# Side-chain requirements of a nanobody interface with CutA

A surface that mixes exposed hydrocarbon with free peptide groups poses a double chemical problem: a binder must cover the nonpolar side chains while replacing the water that solvates the neighbouring backbone. Such a site, built largely from helices and adjoining loops, occurs on the divalent cation tolerance protein CutA from a Gammaproteobacteria bacterium.

Target sequence: MNRMSDMNDYIMIFSTCPGSITAKQIAQDLVANSRAACVNVIPGVHSYFKWGNKVDVKEEYLLVIKTRADLFEQVKKDILSLHPYELPEIISVPLKDGFDGYLNWVNQVTK

Starting nanobody: QVQLQESGGGLVQAGGSLRLSCAASGNIFRIYARGWYRQAPGKEREFVAAIFRRDKTTYADSVKGRFTISRDNAKNTVYLQMNSLKPEDTAVYYCASDDSDYWGQGTQVTVSS

This is the structural model for those sequences.
């Protein structure tokens, strides 16, 4: 029976940023403050959304944030402190499975 | 599209000061982050400073305490006040904005020993 690493659920958090200055600073802060183990900054995202009665499109940066589930609120606060939008996209999905070594590392580097 | 124009560079002796300006024109979104980057000959472009919504600021470690970023929303202009300049601050300084896909043209800063 191995319970030492048990019961930290893990999530990926997704957030979109309008530009690289904000995206990179959020990524830097989350990792430096141990709120996330890793943040991918993905350029070239075309976000289609409805604004009024028309579909609009915006080129954005996608953040993919890997961390423990119990850090969601802290990650959300950190994103909101820098994000230009009042209602930015900040959503998560649970990780069902992962390589044990990687998930153990995620647990070890986050607080 | 937002267009950016840097100005205020020049030649200065070590220990001196300069103030760079970045004027923005076009469809301006004042809530978007603005920043300064620099590139010395033979080196990669590096981050210097940024200003975010609610005027939160960040700085590269190498300039913290010496440089101050600020903005004037009435003029759509961001400033970089550079004090206690060192020869290693010599570079072309570029303005950047989250509401622009383009770098500014850059302004040369040369700090003589």

All structures and changes in binding described here are predicted, not measured. Residues are numbered sequentially along each chain, not by an antibody scheme. Every mutation is in the nanobody, and each variant is compared with its parent, the best design up to that point.

## CDR1 and the nonpolar surface

The mutation p.Tyr32Trp enlarges a CDR1 ring that rests against target Pro18, Pro84 and Tyr85. Predicted binding is greatly reduced, and the starting design remains the parent. No reliable binding geometry emerges. Aromatic faces generally suit proline rings, but the indole may be too broad for this space.

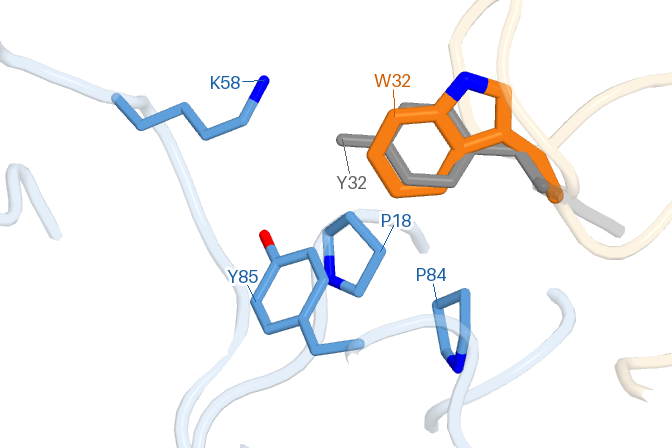
The p.Tyr32Trp site, with the old side chain in gray, the new one in orange, and target Pro18, Pro84 and Tyr85 in blue. The close-ups each come from a single predicted structure, whose polar contacts are dashed; the description keeps to bonds found in a majority of the models.

At the adjacent position, p.Ala33Ile replaces a methyl group in contact with target Ile21. This variant comes out far behind in the prediction and cannot be placed with confidence. Alanine probably already fills the available room, so extra hydrocarbon would push the surfaces apart.

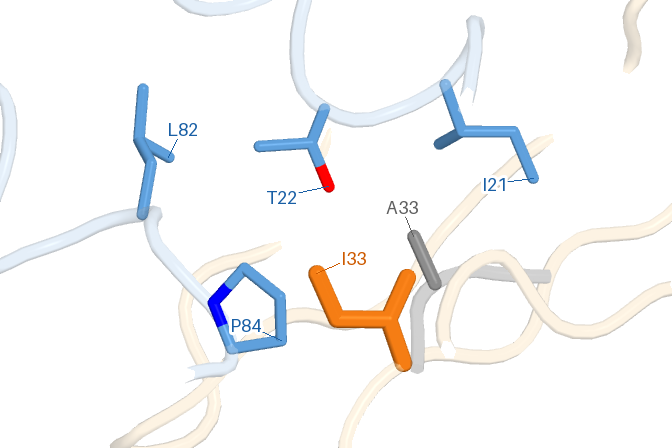
The p.Ala33Ile site with target Ile21, Thr22, Leu82 and Pro84.

## CDR2 and CDR3 at the helix ends

The variant p.Arg53Lys + p.Asp98Glu preserves both charges. In CDR2, Arg53 touches target Leu82 and His83, hydrogen-bonds to the backbone of His83 and Tyr85, and forms a salt bridge with Glu86. In CDR3, Asp98 lies against target Gly19 and Ile21 and hydrogen-bonds to the backbone of Ser20, Ile21 and Thr22, as well as the Thr22 hydroxyl. The pair is predicted to bind worse and is not retained.

Lys53 bonds to the target backbone at Leu80 and His83 but lacks the salt bridge, while Glu98 keeps hydrogen bonds only to Thr22. Aspartate appears to cap the free amide groups at the start of a helix, a task for which glutamate may be too long. Either mutation could account for the loss.

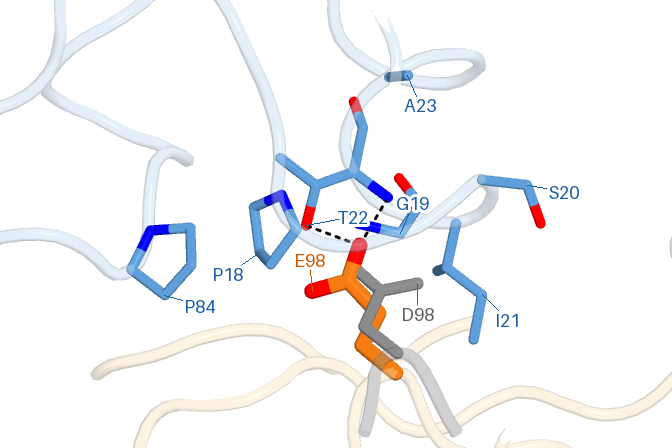
The p.Asp98Glu site with target Gly19, Ser20, Ile21 and Thr22.

With p.Arg53Gly + p.Asp98Gly, the same two backbone-binding side chains are removed altogether. The change is expected to hurt severely, and no dependable complex is obtained. Lost hydrogen bonds and added loop flexibility are both plausible causes.

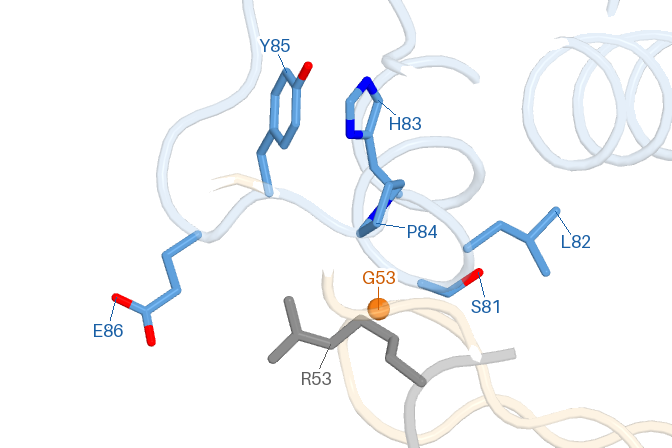
The p.Arg53Gly site with target Leu82, His83, Tyr85 and Glu86.

The mutation p.Phe52Tyr adds a hydroxyl to the CDR2 ring that covers target Ile21, Gln25 and Leu82. Predicted binding is sharply reduced, and the nanobody's position becomes uncertain. The hydroxyl may crowd the site or be buried without a hydrogen-bond partner.

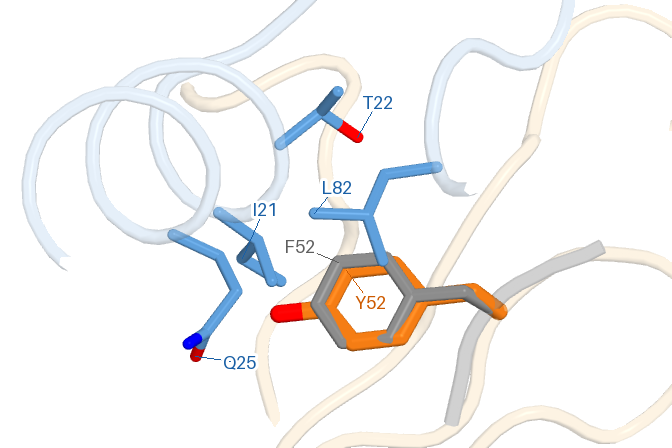
The p.Phe52Tyr variant laid onto the parent's pose, with target Ile21, Thr22, Gln25 and Leu82.

In p.Asp98Thr, the carboxylate facing target Ser20 to Thr22 is exchanged on its own. The variant is predicted to bind far worse, with no trustworthy pose. This isolates the importance of Asp98 and suggests that a neutral, branched side chain cannot reproduce its helix cap.

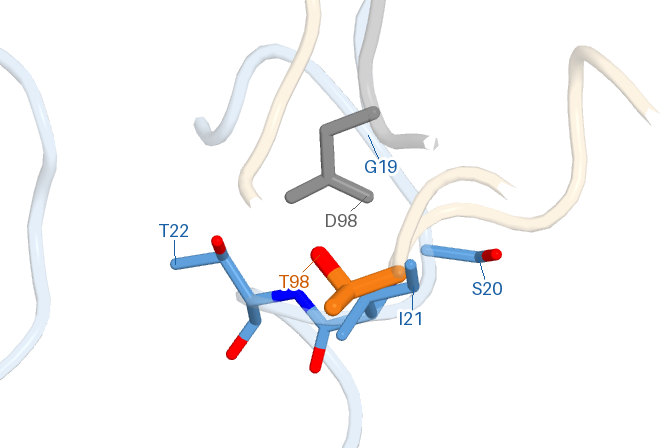
The p.Asp98Thr variant laid onto the parent's pose, with target Gly19 to Thr22.

## The aromatic contacts and the surroundings of target Ile21

The variant p.Tyr32Leu + p.Ser97Gly substitutes an aliphatic group for the ring on the target prolines and removes a CDR3 side chain that only grazes target Ile21. It falls far behind in the prediction, leaving no credible contacts to inspect. A smaller contact surface and a looser CDR3 could each contribute.

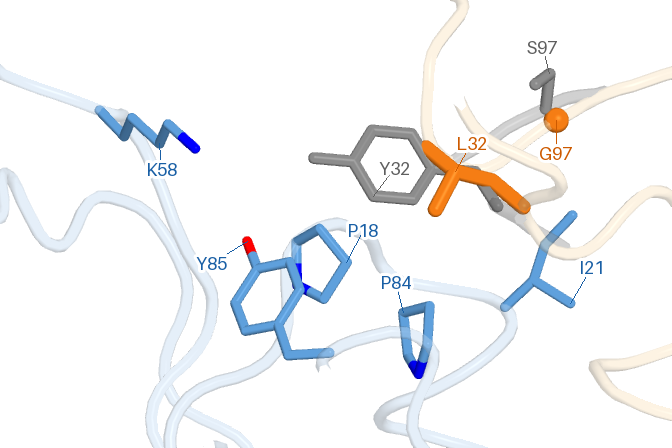
The p.Tyr32Leu + p.Ser97Gly sites with target Pro18, Ile21, Pro84 and Tyr85.

The same proline-facing tyrosine and marginal serine are changed in p.Tyr32Arg + p.Ser97Tyr. Predicted binding is again much reduced, and the arrangement of the complex is unresolved. Arginine would bring charge onto a largely nonpolar patch, while tyrosine might crowd target Ile21.

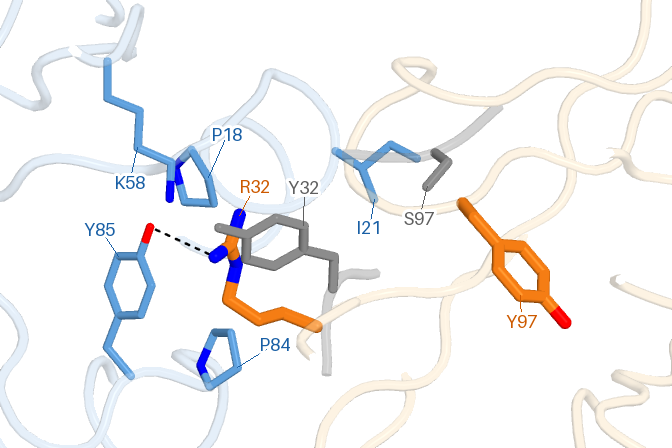
The p.Tyr32Arg + p.Ser97Tyr sites with target Pro18, Ile21, Pro84 and Tyr85.

In p.Gly35Tyr + p.Phe52Val, a ring is added at a CDR1 glycine that skims target Ile21, and the ring over Ile21, Gln25 and Leu82 is removed. The combination is expected to hurt greatly, so the starting design is still the parent. No convincing pose is found. Valine probably cannot span the same patch, and tyrosine may not fit in place of glycine.

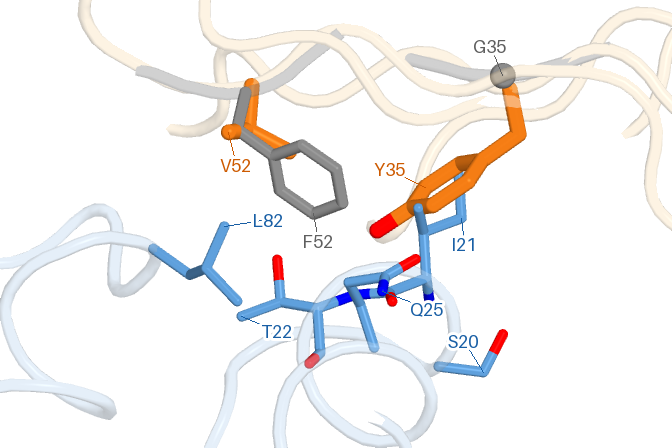
The p.Gly35Tyr + p.Phe52Val variant laid onto the parent's pose, with target Ile21, Gln25 and Leu82.

## The rim and centre of the interface

The variant p.Thr58Ser + p.Ser100Arg trims a CDR2 threonine that touches and hydrogen-bonds to target Gln25, and replaces a CDR3 serine with no persistent target contact. Predicted binding is improved, and this variant becomes the parent.

Ser58 retains the hydrogen bond, while Arg100 finds no lasting partner on CutA. Elsewhere, nanobody Asp101 gains a hydrogen bond to target Tyr61 and no longer sits near the like-charged Glu59, although nanobody Arg53 loses contact with target Leu82. The benefit may therefore come from a repositioned CDR3, but it cannot be assigned to either mutation alone.

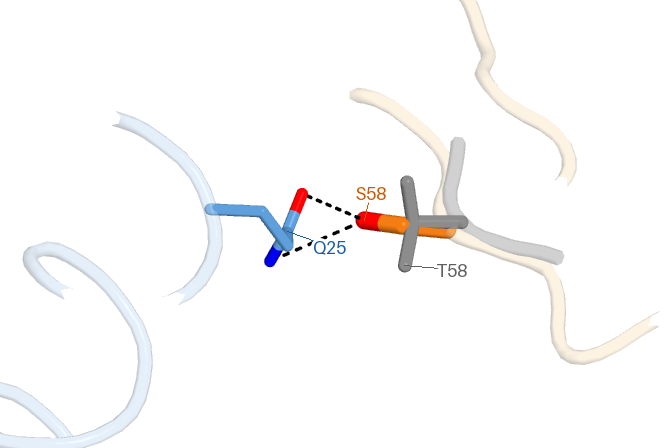
The p.Thr58Ser site with target Gln25.

On this parent, p.Ala33Met puts a long, flexible side chain where alanine meets target Ile21. The variant is predicted to bind far worse and has no well-defined placement. Since methionine fares as poorly as branched isoleucine, volume is the likely limit.

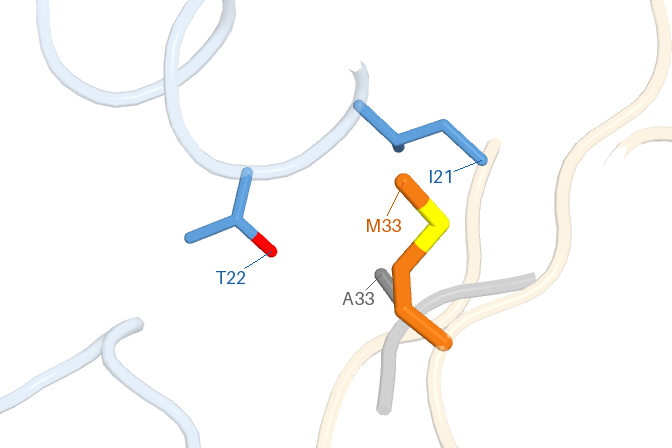
The p.Ala33Met variant laid onto the parent's pose, with target Ile21 and Thr22.

The pair p.Tyr32Trp + p.Asp98His alters both the ring on the target prolines and the carboxylate at the helix start. It comes out far behind in the prediction, without a reliable complex. Tryptophan was already costly alone, so any further penalty from histidine cannot be distinguished.

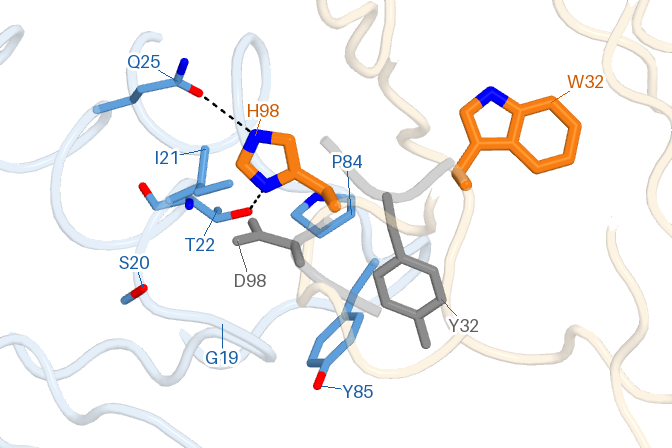
The p.Tyr32Trp + p.Asp98His sites with target Gly19 to Thr22, Pro84 and Tyr85.

## Around the target loop from His83 to Tyr85

The mutation p.Asp55Gly removes a CDR2 carboxylate that has no regular contact with CutA. The variant is predicted to bind better and becomes the parent. Gly55 makes no stable contact either, but its neighbour Arg54 now hydrogen-bonds to the target backbone at Leu80 and His83. Glycine may permit a different turn, or the loss of negative charge may free the arginine to reach carbonyls at the helix end.

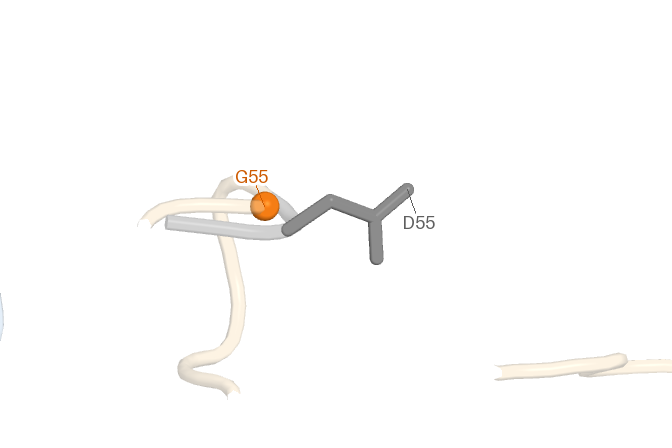
The p.Asp55Gly site, with no target residue close enough to be drawn.

Next, p.Tyr32Leu alone replaces the ring lying against target Pro18, Pro84 and Tyr85. Predicted binding is reduced, and tyrosine is retained. Leu32 still touches both prolines but no longer reaches Tyr85, suggesting that hydrophobicity without the ring's reach covers this patch incompletely.

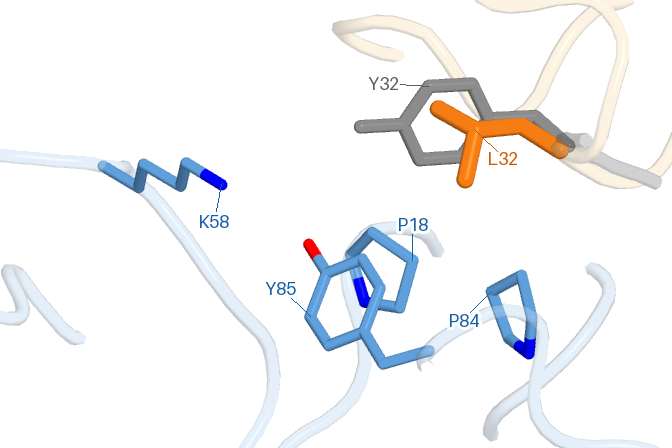
The p.Tyr32Leu site with target Pro18, Pro84 and Tyr85.

In p.Phe29Asn + p.Arg53Ala, the CDR1 phenylalanine being replaced has no sustained target contact. The arginine, in this parent, touches target Pro84, hydrogen-bonds to its backbone and pairs with Glu86. The variant comes out ahead in the prediction, and both mutations are carried forward.

Ala53 keeps only the nonpolar contact with Pro84. Nanobody Ile31 also leaves Pro84, and nanobody Arg54 loses a salt bridge to Glu86. These losses do not explain the gain. Arg53 may have become dispensable once Arg54 engaged the target backbone, but the effects of the two mutations are not separated.

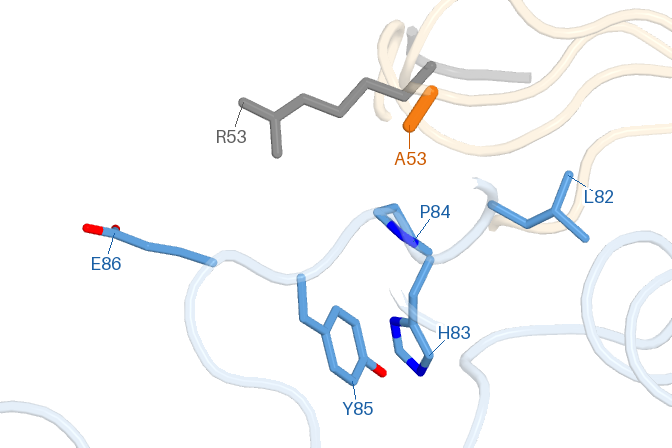
The p.Arg53Ala site with target His83, Pro84, Tyr85 and Glu86.

## CDR3 beside the target strand

The variant p.Arg34Phe + p.Asp101Tyr changes a CDR1 arginine that brushes target Ile21, together with a CDR3 aspartate that lies against target Tyr61 and hydrogen-bonds to it and to the Ser20 backbone. Predicted binding is greatly reduced, and the parent stands. Phe34 remains marginal, whereas Tyr101 holds no consistent contact. Loss of the aspartate's hydrogen bonds is the likelier cause, although an effect of Phe34 is not excluded.

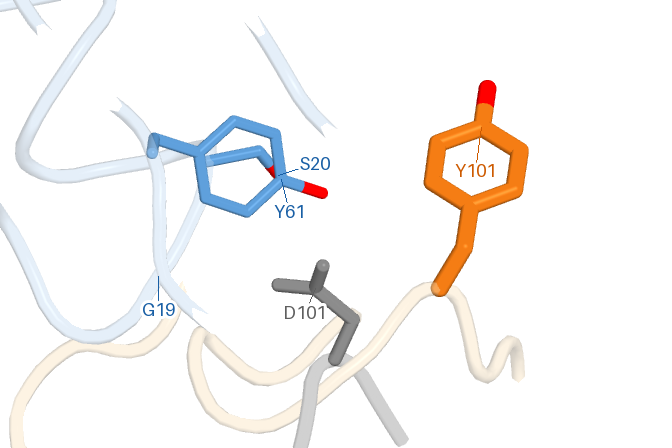
The p.Asp101Tyr site with target Gly19, Ser20 and Tyr61.

## The interface as a whole

The best design is p.Phe29Asn + p.Arg53Ala + p.Asp55Gly + p.Thr58Ser + p.Ser100Arg. It is predicted to bind far better than the starting nanobody, and its interface is modelled with confidence.

Final sequence: QVQLQESGGGLVQAGGSLRLSCAASGNINRIYARGWYRQAPGKEREFVAAIFARGKTSYADSVKGRFTISRDNAKNTVYLQMNSLKPEDTAVYYCASDDRDYWGQGTQVTVSS

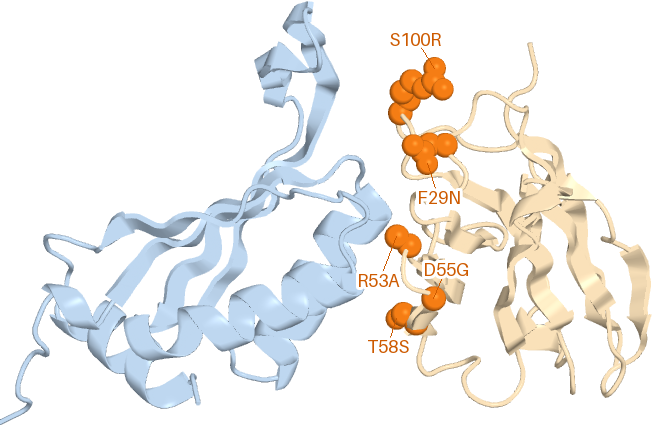
The final complex, with CutA in pale blue, the nanobody in pale orange, and side chains that differ from the start as orange spheres.

The predictions favor a closely fitted nonpolar centre: nanobody Tyr32 across target Pro18, Pro84 and Tyr85, a small Ala33 against Ile21, and Phe52 over Ile21, Thr22, Gln25 and Leu82. Around it they favor charged groups that satisfy exposed target backbone, with Asp98 at Ser20 to Thr22, Asp101 linking Ser20 to the Tyr61 side chain, and Arg54 at Leu80, His83 and Tyr85. At the rim, nanobody Ser58 hydrogen-bonds to target Gln25, and nanobody Lys56 pairs with target Asp29 while touching Leu82. A salt bridge to target Glu86 appears unnecessary.

The changes to avoid in the nanobody are added bulk at position 33, a hydroxyl on Phe52, a larger or nonaromatic residue at position 32, and replacement of Asp98 or, less certainly, Asp101. Predicted gains come instead from variants that leave these contacts intact and adjust the surrounding loops, with smaller CDR2 residues as a recurring feature.